Binder design against adenine phosphoribosyltransferase

The target is adenine phosphoribosyltransferase from Pelotomaculum thermopropionicum.

Target sequence: MDLKKKIREVPDFPREGINYKDISTLLLDGEAYRQAVQELARQCRYKAADLIVCPKLRGLVIGAPLSYILGTGLAVLQRPVRLPGDALSWQGMALGEDSFYLSREAVKPEMKVLVADELLATGGTAFTAIKMIEELGGEVVGTVFLIELTGLGGRAKLNDYDTISLVQYNF

Starting minibinder sequence: MEEVYNKALKAVNKYHKTGDVEAFLEEFKKIMKEFNSPASLLVLIEVGTLADDDDLFDKLMKELQ

The two are predicted to dock like this:
Amino acid sequence: MDLKKKIREVPDFPREGINYKDISTLLLDGEAYRQAVQELARQCRYKAADLIVCPKLRGLVIGAPLSYILGTGLAVLQRPVRLPGDALSWQGMALGEDSFYLSREAVKPEMKVLVADELLATGGTAFTAIKMIEELGGEVVGTVFLIELTGLGGRAKLNDYDTISLVQYNF
Amino acid sequence: MEEVYNKALKAVNKYHKTGDVEAFLEEFKKIMKEFNSPASLLVLIEVGTLADDDDLFDKLMKELQ
Repeated sequence: MDLKKKIREVPDFPREGINYKDISTLLLDGEAYRQAVQELARQCRYKAADLIVCPKLRGLVIGAPLSYILGTGLAVLQRPVRLPGDALSWQGMALGEDSFYLSREAVKPEMKVLVADELLATGGTAFTAIKMIEELGGEVVGTVFLIELTGLGGRAKLNDYDTISLVQYNF
Repeated sequence: MEEVYNKALKAVNKYHKTGDVEAFLEEFKKIMKEFNSPASLLVLIEVGTLADDDDLFDKLMKELQ
């Protein structure tokens, strides 16, 4: 299946020179969405991950079904504004770049972790997740993405890690 | 692009602390004027999703038009 045919491109949006990639059309097509996640699973199954870490919410679109197919645990990068309000729940969280929280209980030493997200652009979010996982003693065995914007240098930022992306665009 | 990302992320962090929509949008406009390129705009969109606020994101996309 040609997954690019299932991703709507909106030319010159929000501005001239941008071909915005809208995945809503892929998500609405249950067969295309399933095949996309199955192909990501096929490409990363050999890494034998114990856990997938993905950001909330857009990352869950990929991370949750991938975790289900591979039989891994799932942990979510969260932000303080959106967490339920008890102060004790925050005490068990690791903080990355003042914007990201990850449960300290999610990653055990030597655990094999995949970082998953919808989009690889600059690689900044994935890089922060990797640093947080490694600080907790986990081993990042790869990063996986639905879409890569190759012109933004994210793959180079993550060059110490295997990076899998299903669909590539320059911009 | 790393500079654009870091400046934008700083603005998101400040928004998380203050909830000030107008200050957030004004800061992103300043970054856009300083780094006026398609690549920089895509970085602002990427980082804008980290605010995790659909209403704010819609306003941001209008500002980036």

All structures and outcomes here are computed predictions, and none has been confirmed by experiment.

Round 1 mutates binder Leu42 to Arg in helix 3, where the leucine rests against target Ile18 and Phe171. The change seems to help predicted binding, and the variant becomes the template, the design on which further mutations are made. Arg42 lies against target Leu149 and Leu152 instead. No salt bridge appears, so the benefit may come from the reach of its long side chain more than from its charge.

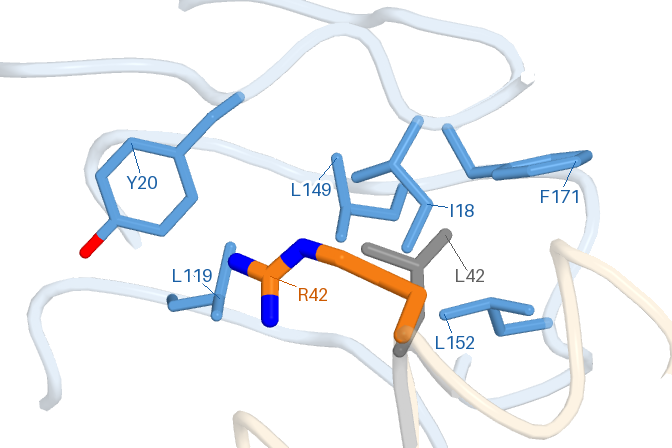
Leu42 to Arg near target Ile18, Leu149, Leu152 and Phe171, with the old side chain gray, the new one orange and target residues blue. Here and below, any dashes link polar atoms that lie close in one sampled model; the text goes by what most predictions agree on, which may be fewer bonds.

Round 2 combines Leu9 to Lys, Asn13 to Thr and Asp52 to Tyr. In the template, Leu9 grazes target Phe100, Asn13 sits against target Ser99, and Asp52 forms a salt bridge with target Lys56. Introducing these mutations lowers the predicted affinity, and the template stays. Lys9 pairs with target Asp98 and hydrogen bonds to Thr128, Thr13 bonds to the target's Asp98 backbone, and Tyr52 lies across target Lys56, Gln78, Arg79 and Phe100. These gains may not repay the loss of the Lys56 salt bridge and of the hydrogen bonds from binder Tyr5 to target Thr125, though no single mutation can be blamed.

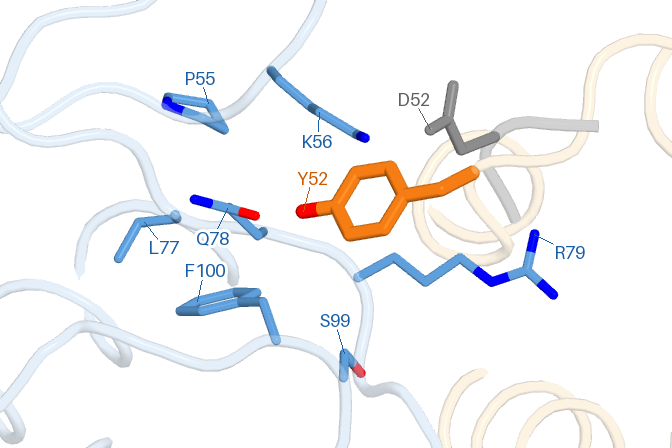
Asp52 to Tyr among target Lys56, Gln78, Arg79 and Phe100.

Round 3 changes Asn13 to Asp in helix 1, where the asparagine touches target Ser99. The binder with Asp13 roughly matches the template in predicted binding and is not carried forward. The aspartate keeps that contact and adds a hydrogen bond to the same serine. Its similar size and shape probably let it fill much the same role.

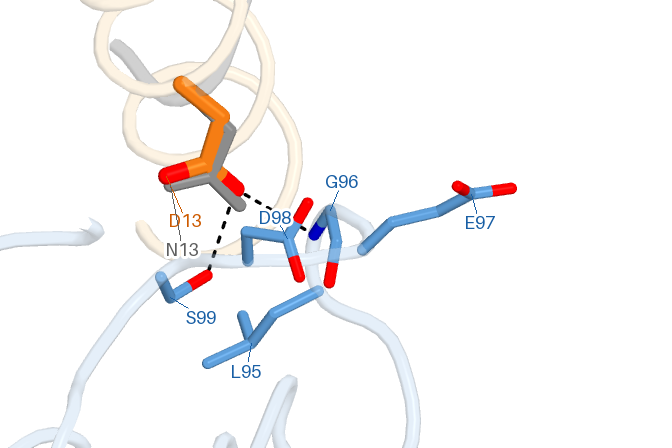
Asn13 to Asp beside target Glu97, Asp98 and Ser99.

Round 4 brings Tyr5 to Trp, Ala39 to Lys and Ala51 to Thr. Tyr5 lies on target Thr122 and Gly124 and hydrogen bonds to Thr125, Ala39 touches target Phe171, and Ala51 has no consistent partner. Relative to the template, the set makes the modelled interaction stronger, and all three are kept. Trp5 covers the same patch, with a hydrogen bond to target Thr122 replacing those to Thr125. Lys39 runs along target Leu152 and Phe171 and bonds to the Gly151 backbone, while Thr51 still makes no lasting contact. The contacts suggest Trp5 and Lys39 as the likelier contributors, but their effects are not separated.

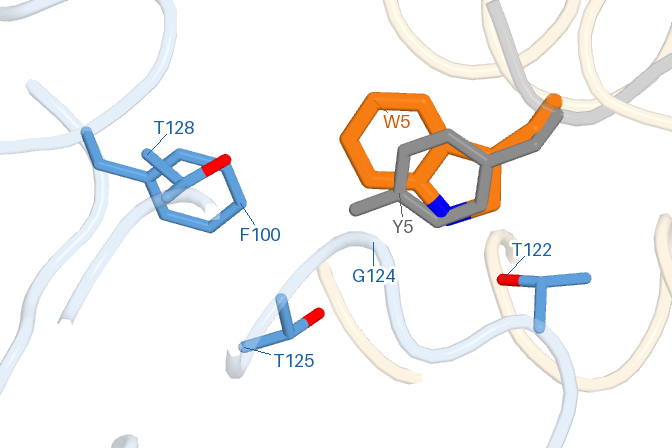
Tyr5 to Trp near target Thr122, Gly124 and Thr125.

Round 5 pairs Asp52 to Glu with Asp54 to Glu. Asp52, in the loop before helix 4, touches target Lys56 and hydrogen bonds to the target's Leu57 backbone, while Asp54 in helix 4 has no stable contact. Versus the template, this variant is predicted to be the stronger binder, and it becomes the new template. Glu52 lies along target Lys56, Gln78 and Arg79 and bonds to the Arg79 backbone. Glu54 forms a salt bridge with target Arg58, which binder Phe57 now also touches. An extra methylene group plausibly gives each acid better reach into this positively charged region.

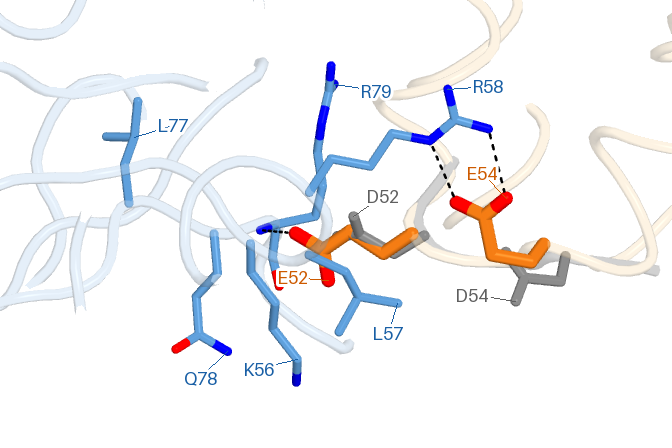
Asp52 to Glu and Asp54 to Glu with target Lys56, Arg58, Gln78 and Arg79.

Round 6 mutates Leu50 to Asp in helix 3, where the leucine leans on target Phe100. Built from the template, the variant is predicted to be a far weaker binder and is dropped. Asp50 gains a salt bridge with target Arg79 but leaves Phe100, and binder Glu46 loses its hold on target Ala121 and the Thr122 backbone. A new ion pair apparently cannot make up for placing a charge where a nonpolar side chain met an aromatic ring.

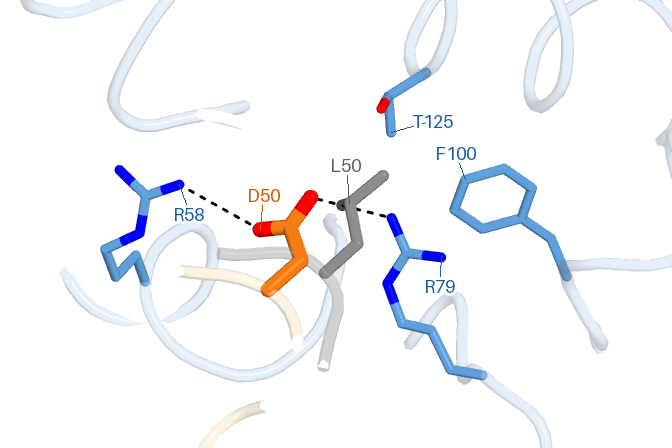
Leu50 to Asp near target Arg79 and Phe100.

Round 7 changes Leu9 to Arg in helix 1, where the leucine now contacts target Ser99 and Phe100. The change seems to hurt predicted binding, so Leu9 stays. Arg9 keeps only the Phe100 contact, and farther away binder Met32 leaves target Arg15 while Leu41 and Arg42 leave target Ile18. Together with the lysine in round 2, this suggests that a long, positive side chain suits the spot less well than leucine.

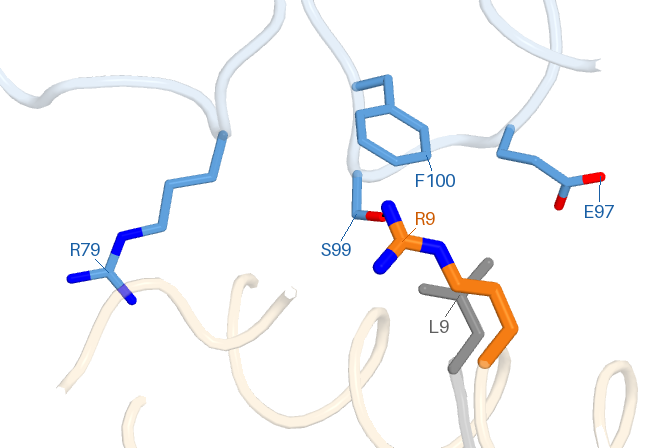
Leu9 to Arg beside target Ser99 and Phe100.

Round 8 combines Lys39 to Met, Ile45 to Ala and Phe57 to Tyr. Lys39 bonds to the target's Gly151 backbone beside Leu152 and Phe171, Ile45 touches target Pro14, and Phe57 lies against target Arg58. Introducing the three sharply lowers the predicted affinity, and none is kept. The variant cannot be placed reliably on the target, so there are no new contacts to explain the result.

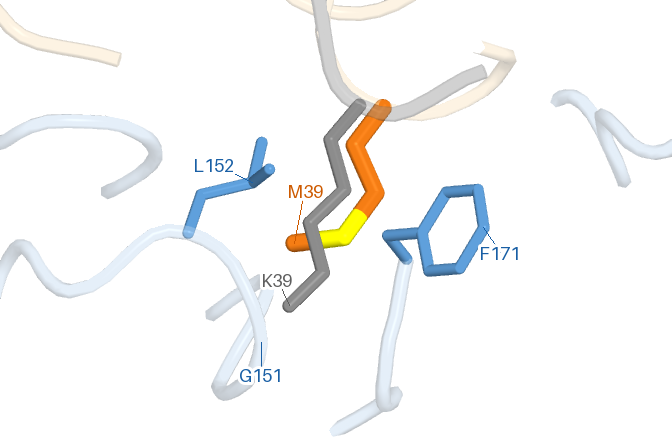
Lys39 to Met with target Gly151, Leu152 and Phe171.

Round 9 mutates Phe57 to Arg in helix 4, replacing the ring that rests on target Arg58. The binder with Arg57 is predicted to underperform the template by a wide margin and is set aside. The new arginine hydrogen bonds to target Tyr20 and no longer touches Arg58, and contacts with target Arg15 and Ile18 also thin out. An aromatic ring can lie comfortably against an arginine, whereas another positive charge is probably repelled.

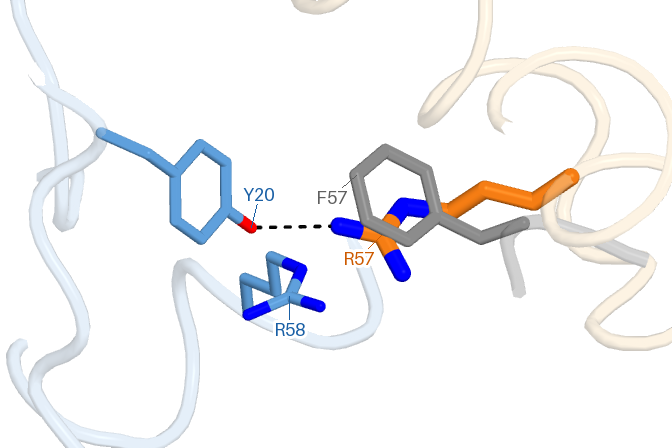
Phe57 to Arg near target Tyr20 and Arg58.

Round 10 pairs Met32 to Tyr with Glu54 to Thr. Met32 in helix 2 touches target Arg15, and Glu54 holds the salt bridge to target Arg58. Relative to the template, the pair makes the computed interaction weaker and is not kept. Tyr32 still meets Arg15, but Thr54 only brushes target Leu57, and binder Phe57 comes away from Arg58. The loosened grip on Arg58 is the likelier cause, although the tyrosine may contribute.

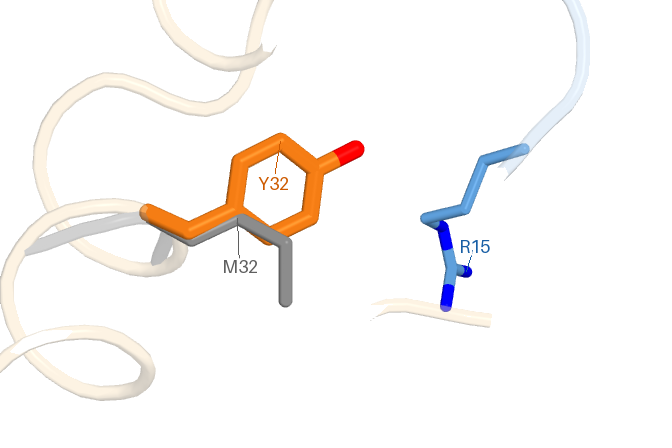
Met32 to Tyr beside target Arg15.

Round 11 brings Pro38 to Ala, Leu50 to Gln and Glu52 to Gln. Pro38 touches target Gly17 and Phe171, Leu50 meets target Phe100, and Glu52 spans target Lys56, Gln78 and Arg79. Versus the template, this variant is expected to be much the weaker binder, and it is dropped. The new residues keep those partners. Gln50 adds hydrogen bonds to target Thr125 and Arg79, and Gln52 to the target backbone at Lys56 and Leu77, while binder Leu9 and Asn13 no longer press on target Ser99. The extra bonds may be worth less than a nonpolar side chain at 50 and a charge at 52.

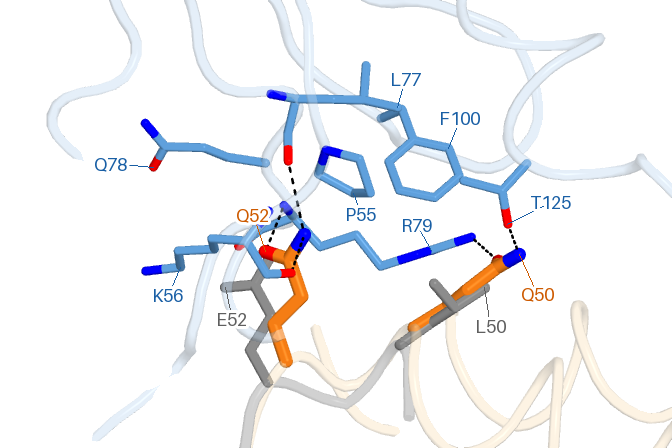
Glu52 to Gln and Leu50 to Gln among target Lys56, Leu77, Arg79, Phe100 and Thr125.

Round 12 changes Val12 to Trp in helix 1, where the valine only skims target Arg79. Made from the template, the variant comes out as the weaker binder in prediction, so Val12 stays. Trp12 settles against Arg79, and binder Asn13 and His16 gain bonds to the target backbone at Glu97 and Arg82. However, Leu9 and Asn13 lose their close fit on target Ser99, which suggests that the bulky ring shifts the helix.

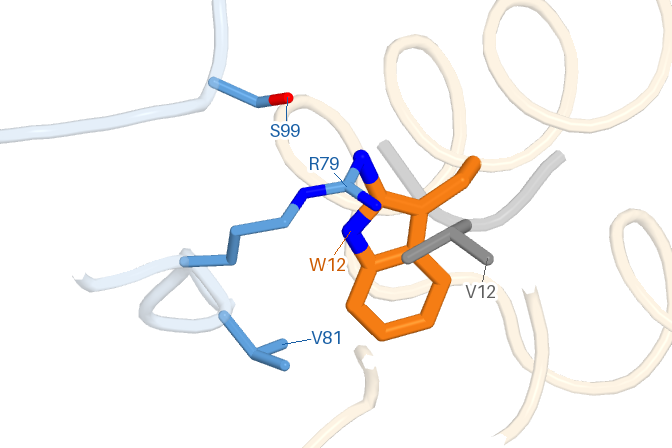
Val12 to Trp near target Arg79, Val81 and Ser99.

Round 13 mutates Lys39 to Trp in helix 3, where the lysine lies along target Leu152 and Phe171 and bonds to the Gly151 backbone. The change seems to hurt predicted binding badly and is not kept. Trp39 touches the same residues without the hydrogen bond, while binder Pro38 leaves target Gly17 and Val43 leaves target Thr122. The site probably favors a slim, flexible chain with a hydrogen bond donor at its tip, a donor that the methionine of round 8 also lacks.

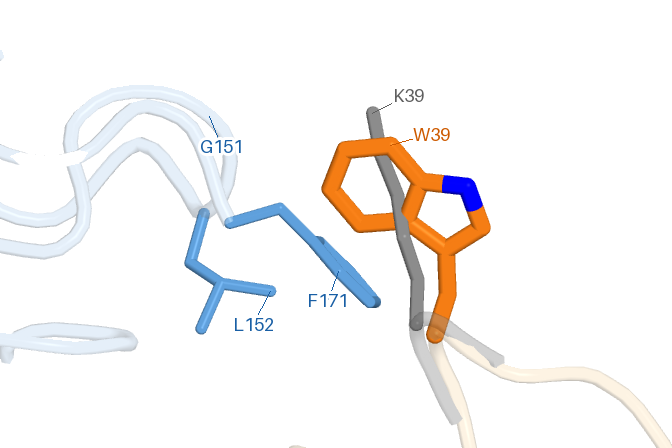
Lys39 to Trp with target Gly151, Leu152 and Phe171.

Round 14 makes Glu52 to Gln alone, at the loop position that touches target Lys56, Gln78 and Arg79. Introducing it lowers the predicted affinity, and Glu52 stays. Gln52 hydrogen bonds to the target backbone at Lys56, Leu77 and Arg79 but no longer lies along Arg79. Since the two side chains are nearly the same size, the negative charge near the target's lysine and arginine probably matters. The loss is smaller than in round 11, implying that the other mutations there add a cost.

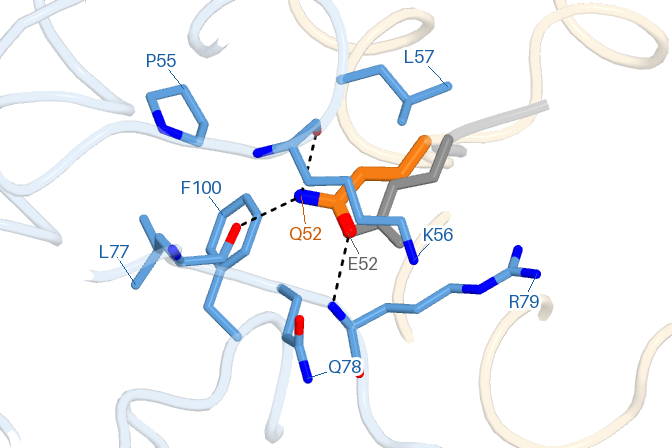
Glu52 to Gln among target Lys56, Leu77, Gln78 and Arg79.

Round 15 combines Met1 to Tyr, Asn13 to Asp and Ile45 to Phe. Met1 touches target Leu152, Asn13 hydrogen bonds to target Arg79 and Ser99, and Ile45 rests on target Pro14. The binder with these mutations is predicted to fall far short of the template and is dropped. No dependable bound structure emerges to show why. Asp13 is neutral on the earlier template in round 3, which casts some suspicion on the new aromatic rings without settling the matter.

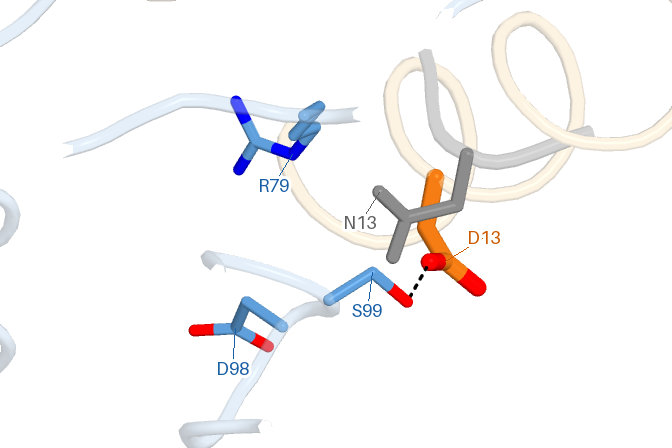
Asn13 to Asp near target Arg79, Asp98 and Ser99.

Round 16 pairs Lys39 to Ser with Glu52 to Asp, shortening residues that bond to the target backbone at Gly151 and Arg79, respectively. Relative to the template, the pair makes the modelled interaction far weaker, and neither is kept. Ser39 hardly reaches target Leu152 and Phe171, Asp52 retains only target Lys56, and the backbone bonds are gone. Length plausibly matters at both sites, though their shares of the loss are unknown.

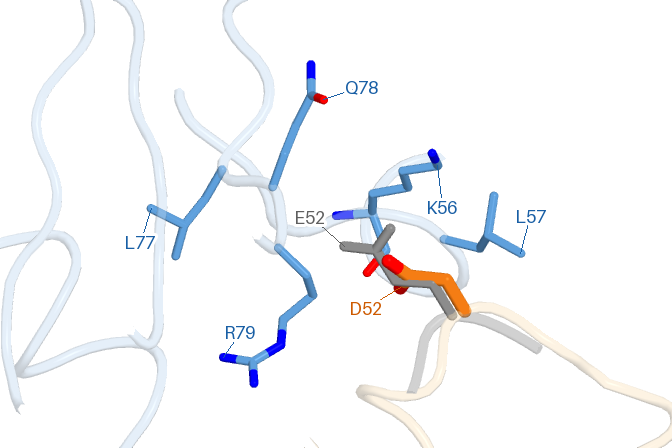
Glu52 to Asp with target Lys56, Gln78 and Arg79.

Round 17 brings Pro38 to Gln, Glu52 to Thr and Leu64 to Gln. Pro38 contacts target Gly17 and Phe171, Glu52 contacts target Lys56, Gln78 and Arg79, and Leu64 contacts target Pro14. Versus the template, this variant is predicted to be a far weaker binder and is set aside. Its placement is too uncertain to read contacts from. A short, neutral residue at 52 fits the earlier losses there, but either glutamine could also be responsible.

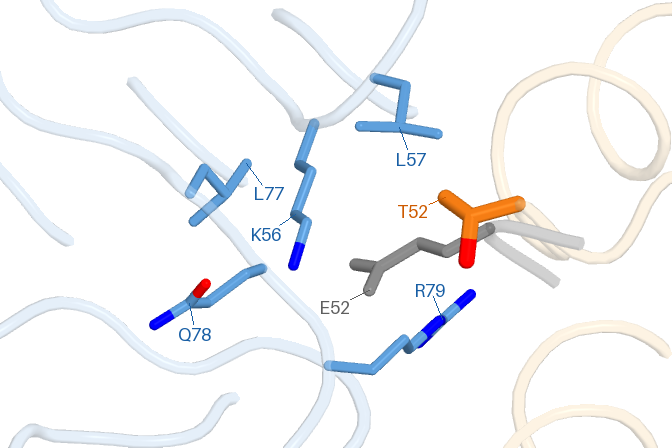
Glu52 to Thr near target Lys56, Gln78 and Arg79.

Round 18 pairs Glu46 to Ala with Gln65 to Glu. Glu46 in helix 3 sits against target Ala121 and Thr122 and hydrogen bonds to the threonine's backbone and side chain, while the terminal Gln65 touches target Pro14. Built from the template, the variant is computed to bind far more weakly and is dropped. It has no reliable docked arrangement. Removing the Glu46 hydrogen bonds is a plausible cause, but that mutation is not tested alone.

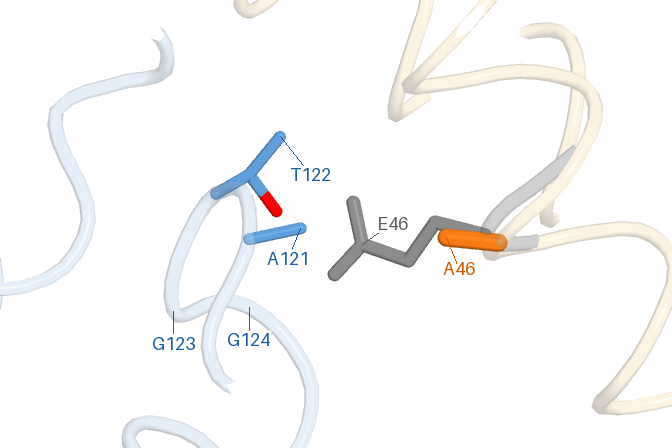
Glu46 to Ala, with the variant laid onto the template's pose, beside target Ala121, Thr122, Gly123 and Gly124.

The best design overall is the template from round 5, which carries Tyr5 to Trp, Ala39 to Lys, Leu42 to Arg, Ala51 to Thr, Asp52 to Glu and Asp54 to Glu. It is predicted to bind far better than the starting design, and its interface is modelled with confidence.

Final sequence: MEEVWNKALKAVNKYHKTGDVEAFLEEFKKIMKEFNSPKSLRVLIEVGTLTEDEDLFDKLMKELQ

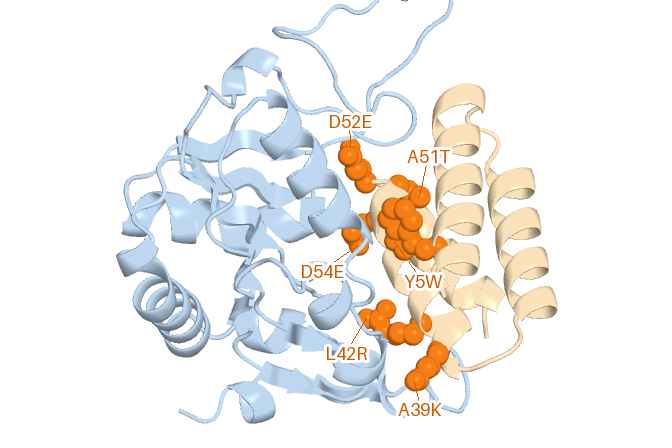
The whole final complex, with the target pale blue, the binder pale orange and side chains that differ from the start as orange spheres.

The predictions favor a binder that meets the target's basic patch of Lys56, Arg58 and Arg79 with long acids at binder positions 52 and 54 and a phenylalanine at 57. Near target Leu149, Gly151, Leu152 and Phe171, they favor the long, flexible Lys39 and Arg42, whose stems can lie on nonpolar surface while the lysine's tip reaches the backbone. Against target Phe100, they favor leucines at binder positions 9 and 50. Single mutations support the choices at 9, 39, 42, 50, 52 and 57. The evidence is less direct for Glu54, for Trp5 and Glu46 at target Thr122, and for Ile45 and Leu64 at target Pro14, since these change only in combination.

The predictions disfavor a positive charge at binder position 9 or 57, a polar residue at 50, tryptophan at 12 or 39, and a neutral or probably a shorter residue at 52. They also argue against trading an existing nonpolar contact or well-placed charge for extra hydrogen bonds or a new salt bridge, since several variants gain such bonds and are still predicted to bind more weakly.